# Nanobody replacements against the flagellar assembly factor FliW

The nanobody studied here covers a surface of the bacterial flagellar assembly factor FliW made mostly of loops, with a few strand residues among them.

Target sequence: MLTVSTTRFGDILIEEDRVIHFPEGLLGFPDQKAFIIQQHKPGSFFYWLQSINLPYLAFVIINPFLGEKDYLKELPPSDQLYFNGIEDGHTLALALVTIKPESVPPLTMNLVGPVIINLENRIGRQVVLSTTRFSCRHPLVLAQ

Starting nanobody: EVQLVESGGGLVQAGGSLRLSCVASGISGMSLLMAWYRQPPGNERDWVATIEGDETRYADSVKGRFTVSRDNAKNTLYLQMNSLEPEDTATYYCWDAEYIIWGQGTLVTVSS

Every structure and outcome below is a computer prediction of binding, not a measurement. Each step alters the reference, meaning the best design so far. Replaced residues always belong to the binder, and the partners they touch to FliW. Numbering runs sequentially along each chain, without an antibody scheme.

Step 1. What follows from R57A and Y99A, when Arg57 in the binder's CDR2 loop grazes FliW's Pro101 and Tyr99 in CDR3 rests on Lys41, Gly43 and Ser44? The calculation strongly disfavors the pair. It finds no reliable binding position, so lost tyrosine packing is only a possible cause.

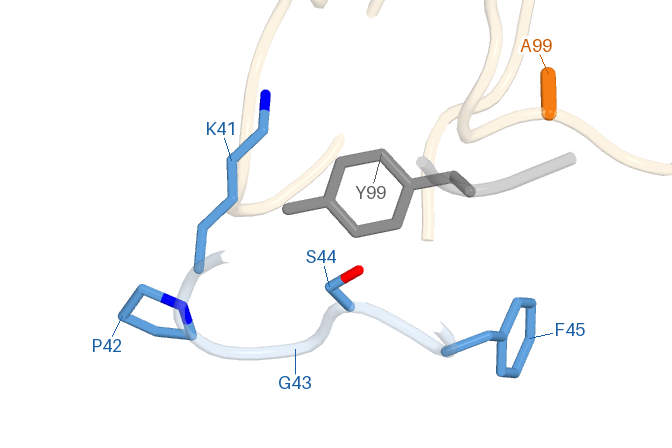
Y99A beside FliW's Lys41, Gly43 and Ser44, with the old side chain gray, the new one orange and target residues blue. Here and below, any dashes link polar atoms that lie close in one sampled model; the text counts only contacts that most of the models share.

Step 2. Trp95 lies against Pro106 and Leu107, and Ile101 just reaches Gln144; how do W95R and I101M fare? They are heavily disfavored, and the nanobody's placement becomes uncertain. A charged arginine may be a poor partner for two nonpolar side chains.

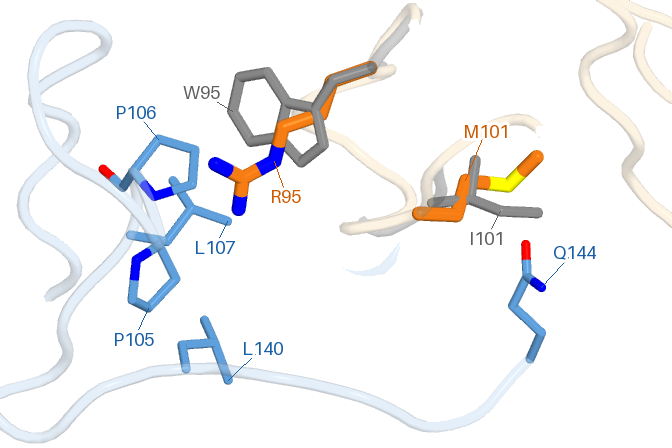
W95R and I101M, laid onto the earlier pose, near FliW's Pro106, Leu107 and Gln144.

Step 3. What if W95I and Y99L put aliphatic chains where Trp95 meets Pro106 and Leu107, and Tyr99 meets Lys41, Gly43 and Ser44? This variant is disfavored by a wide margin and has no dependable pose. Greasiness alone may not substitute for a broad ring.

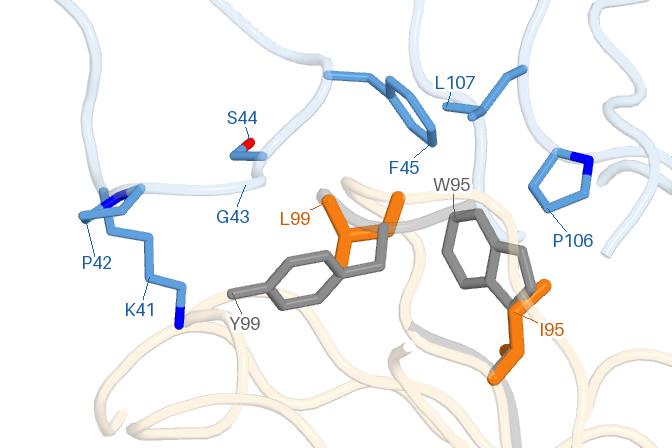
W95I and Y99L, laid onto the earlier pose, near FliW's Lys41, Pro106 and Leu107.

Step 4. Ala97 brushes Phe46 and Leu107, while Ile100 nestles among Phe45, Phe46, Leu107, Leu140 and Leu142; what comes of enlarging both with A97V and I100W? The calculation sharply disfavors them and cannot place the binder confidently. Tryptophan is perhaps too bulky for that hydrophobic pocket.

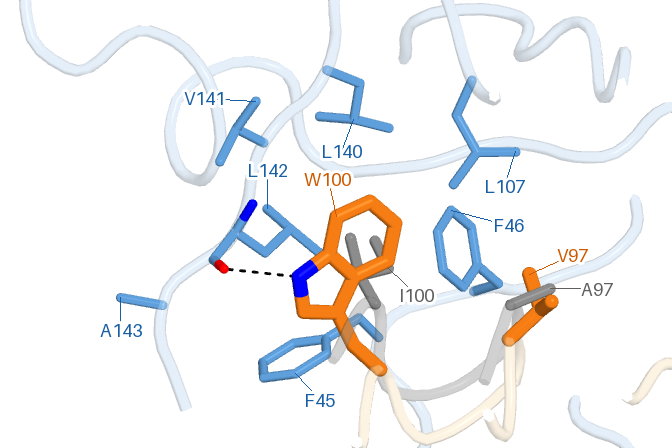
A97V and I100W with FliW's Phe45, Phe46, Leu107 and Leu142.

Step 5. How do S31E and Y99L do, given that Ser31 skims Lys41 and Tyr99 covers Lys41, Gly43 and Ser44? They are disfavored, though less severely than the earlier pairs. No trustworthy structure emerges to show why.

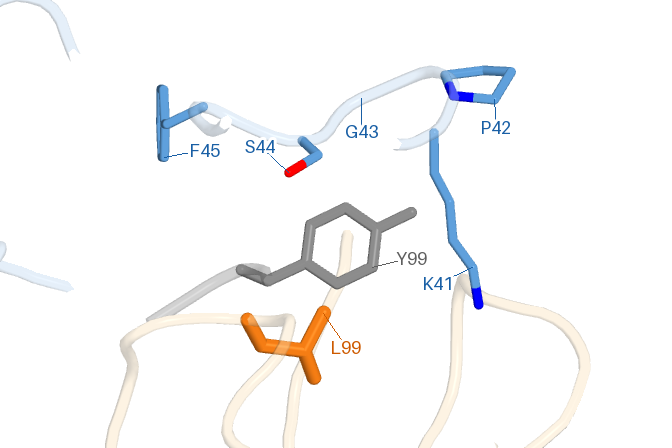
Y99L beside FliW's Lys41 through Phe45.

Step 6. Leu33 in CDR1 leans on FliW's Ile99, and Trp95 on Pro106 and Leu107; what is the effect of L33E with W95M? The result is strongly disfavored, with its binding geometry unresolved. Either a charge beside isoleucine or the missing ring could be responsible.

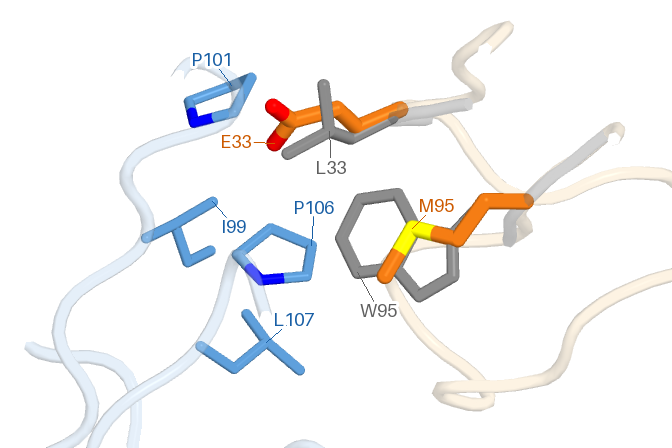
L33E and W95M, laid onto the earlier pose, near FliW's Ile99, Pro106 and Leu107.

Step 7. What about G29E and W95Y, where the Gly29 backbone hydrogen-bonds to Lys41 and Trp95 contacts Pro106 and Leu107? The calculation favors this pair, which becomes the reference. Glu29 only grazes Lys41, while Tyr95 stays against Pro106. The binder's Arg45 gains packing against Val104, but its Glu98 loses packing against His40, and its Tyr99 against Gly43 and Ser44. Tyrosine may preserve a useful aromatic face, although these contacts do not clearly explain the gain.

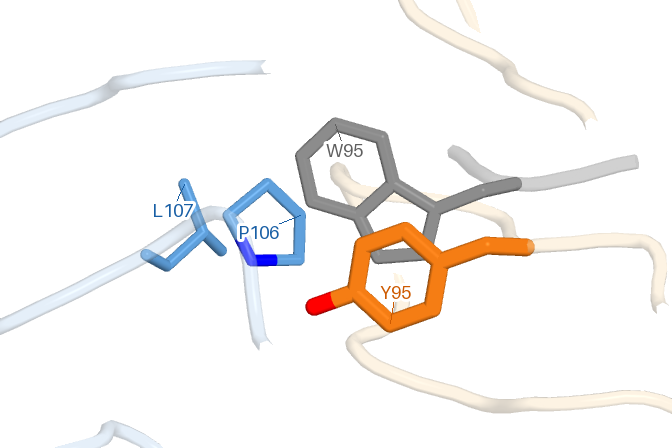
W95Y with FliW's Pro106 and Leu107.

Step 8. Ala97 lightly touches Phe46 and Leu107, and Glu98 now forms a salt bridge with Lys41; where do A97F and E98D lead? They are strongly favored, and both are carried forward. Phe97 packs against FliW's Ile99, Pro101, Pro106 and Leu107, while Asp98 keeps the salt bridge, lies against Lys41 and hydrogen-bonds to His40. The ring probably fills nonpolar space that alanine leaves empty, though the shorter acid may also contribute.

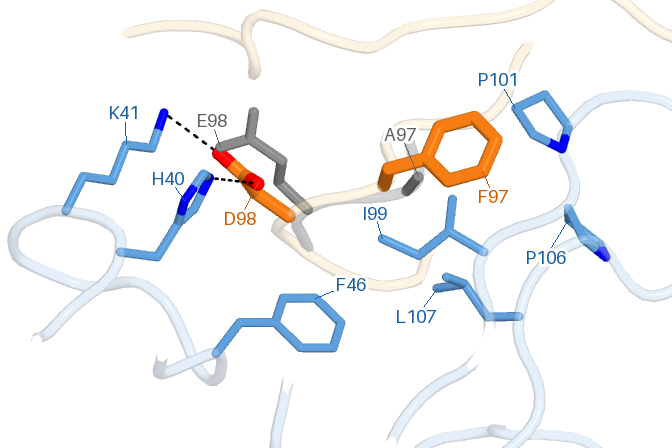
A97F and E98D among FliW's His40, Lys41, Ile99, Pro101 and Pro106.

Step 9. With Arg57 now salt-bridged to Glu102, and Tyr99 only skimming Phe45 and Leu142, what do R57H and Y99T bring? The calculation disfavors them. His57 has no lasting partner, whereas Thr99 keeps the same faint contacts, so the lost charge pair is the likelier cause.

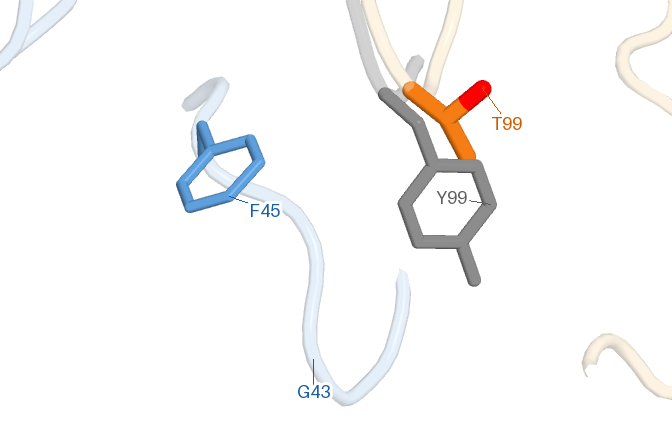
Y99T near FliW's Gly43 and Phe45.

Step 10. Leu32 makes no regular contact with FliW, and Tyr99 brushes Phe45 and Leu142; how do L32D and Y99M compare? This variant is favored and takes over as the reference. Asp32 and Met99 engage the target as little as their predecessors, but the binder's Ile100 regains packing against Phe45. The benefit may therefore be indirect.

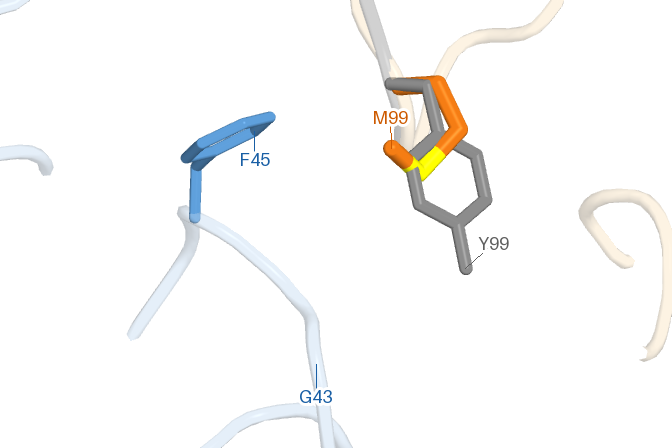
Y99M near FliW's Gly43 and Phe45.

Step 11. What happens when D98L replaces the acid paired with Lys41, and I100Q the isoleucine among Phe45, Phe46, Leu107, Leu140 and Leu142? The pair is heavily disfavored, and the nanobody shifts. Leu98 reaches FliW's His40, Phe46, Trp48, Val60 and Ile99, but Gln100 retains only Phe46 and Leu142, and the binder's Tyr37 loses Val104 and Pro106. The new contacts, including some from CDR1, apparently cannot offset a broken salt bridge and a polar amide in the pocket.

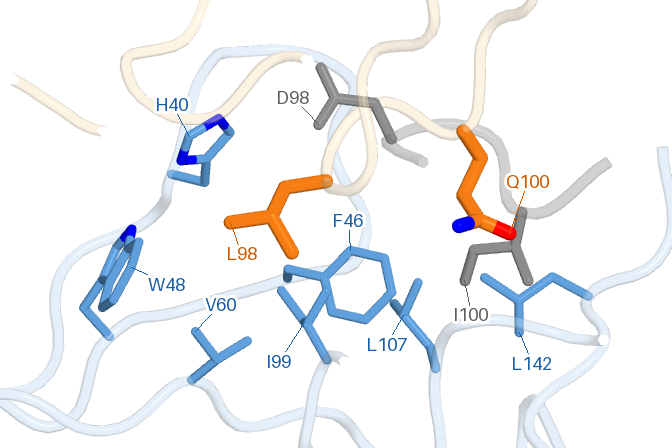
D98L and I100Q with FliW's His40, Phe46, Trp48 and Leu142.

Step 12. Leu33 now rests on Pro101, and Tyr95 on Pro106 and Leu107; what do the larger side chains of L33F and Y95W do? The calculation disfavors them. Yet Phe33 adds FliW's Ile99, Trp95 adds Val141, and the binder's Ile100 gains a backbone hydrogen bond with Leu142. The contacts leave this result unexplained.

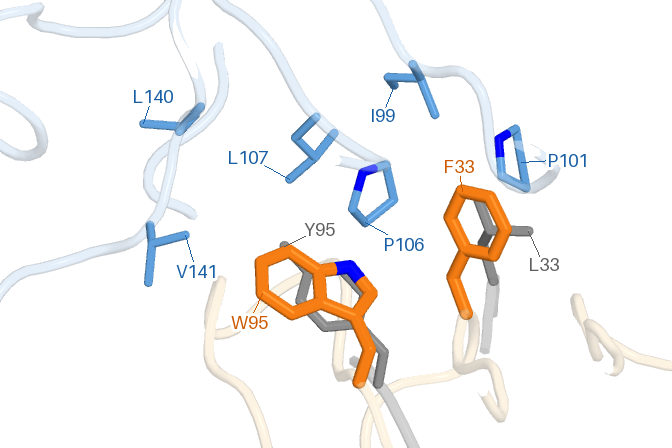
L33F and Y95W with FliW's Ile99, Pro101, Pro106 and Val141.

Step 13. And if L33F, at the Pro101 contact, is combined with D98N, at the Lys41 salt bridge? This too is disfavored. Phe33 again spans FliW's Ile99 and Pro101, while neutral Asn98 merely grazes Lys41 and its neighbors. The binder's Asp32 pairs with Lys41 instead. Losing the charge at 98 may matter, but so may Phe33, which appears in both this step and the previous one.

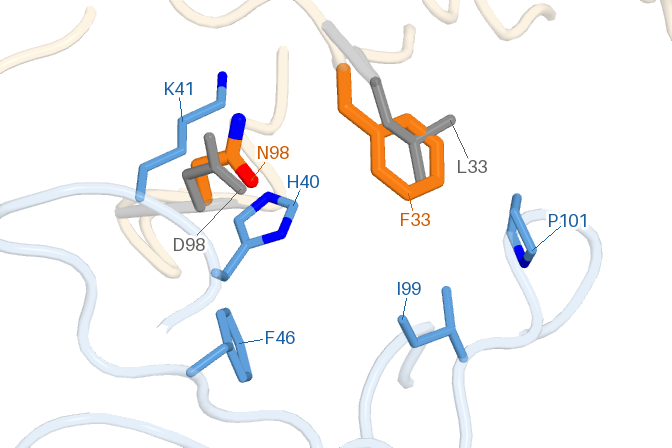
L33F and D98N with FliW's His40, Lys41, Ile99 and Pro101.

Step 14. Thr50 just reaches Pro101, and Ile100 occupies the pocket around Phe46 and Leu107; how do T50V and I100V turn out? The calculation is essentially indifferent, so the reference stays. Val50 packs against Pro101, while Val100 gives up Phe45 but holds the rest of the pocket. Both replacements may be neutral, or their effects may cancel.

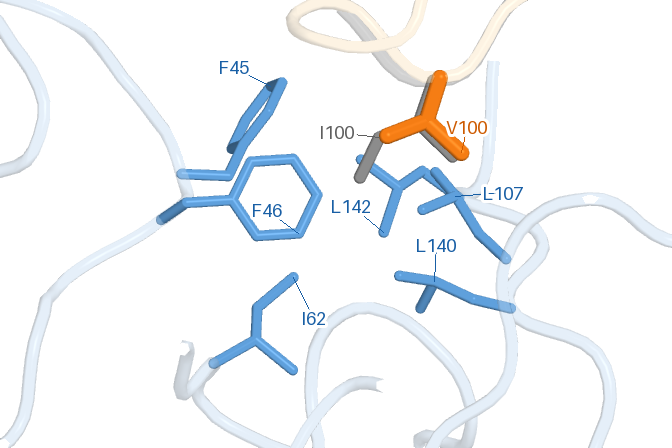
I100V among FliW's Phe45, Phe46, Leu107, Leu140 and Leu142.

Step 15. What results from F97E and D98K, when Phe97 sits against FliW's Ile99, Pro101, Pro106 and Leu107, and Asp98 pairs with Lys41? They are strongly disfavored, and no convincing complex is predicted. Plausibly, glutamate is costly to bury in that nonpolar patch, and the new lysine repels Lys41.

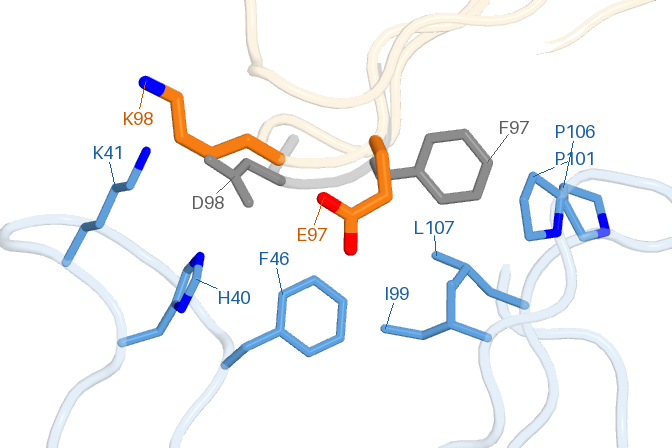
F97E and D98K with FliW's Lys41, Ile99, Pro101 and Leu107.

Step 16. Leu33 contacts Pro101, and Ile100 contacts Phe45 and the rest of its pocket; what is the verdict on L33S with I100L? The calculation disfavors them by a large margin. Ser33 has no stable contact, and Leu100 loses Phe45. Valine loses the same contact in step 14 with no net penalty, which points toward the serine, although leucine's different branching could also hurt.

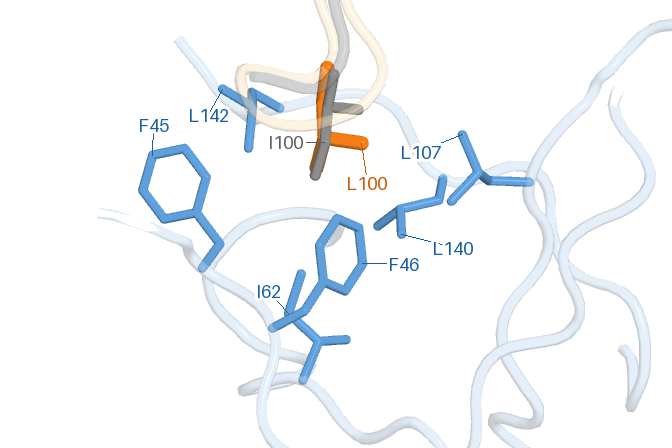
I100L among FliW's Phe45, Phe46, Leu107, Leu140 and Leu142.

Step 17. What if Y95W and F97A restore two starting residues, where both current rings touch Pro106 and Leu107, and Phe97 also touches FliW's Ile99 and Pro101? The reversion is disfavored. Trp95 keeps both partners, but Ala97 only brushes Phe46 and Leu107. This supports the inference that Phe97 fills useful space.

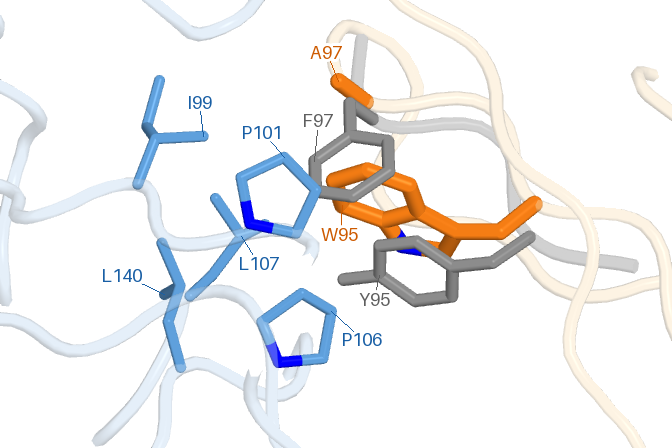
Y95W and F97A with FliW's Ile99, Pro101, Pro106 and Leu107.

The best design overall is the reference from step 10, carrying G29E, L32D, W95Y, A97F, E98D and Y99M. The calculation strongly favors it over the start and models its interface confidently.

Final nanobody: EVQLVESGGGLVQAGGSLRLSCVASGISEMSDLMAWYRQPPGNERDWVATIEGDETRYADSVKGRFTVSRDNAKNTLYLQMNSLEPEDTATYYCYDFDMIIWGQGTLVTVSS

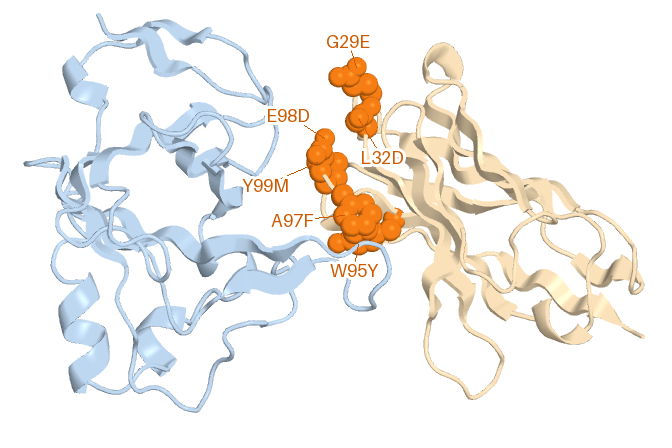
The final complex, with FliW pale blue, the nanobody pale orange and side chains that differ from the start as orange spheres.

The predictions favor a binder that covers FliW's nonpolar surface with closely fitting side chains. In CDR3, that means tyrosine at 95 against Pro106 and Leu107, phenylalanine at 97 extending to FliW's Ile99 and Pro101, and isoleucine, or perhaps valine, at 100 in the pocket around Phe46. The binder's Leu33 adds nonpolar contact with Pro101. Its framework residues Tyr37, Trp47 and Trp102, never varied here, lie along the target loop from Pro101 to Pro106.

Around this core, the favored design pairs opposite charges: binder Asp98 with Lys41, and binder Arg57 with Glu102. Because replacements always come in pairs, individual rules remain inferences. With that caution, the predictions argue against charges at binder positions 95 and 97, polar residues at 33 and 100, a bulky ring at 100, and giving up either salt bridge. Extra contacts alone do not ensure better predicted binding.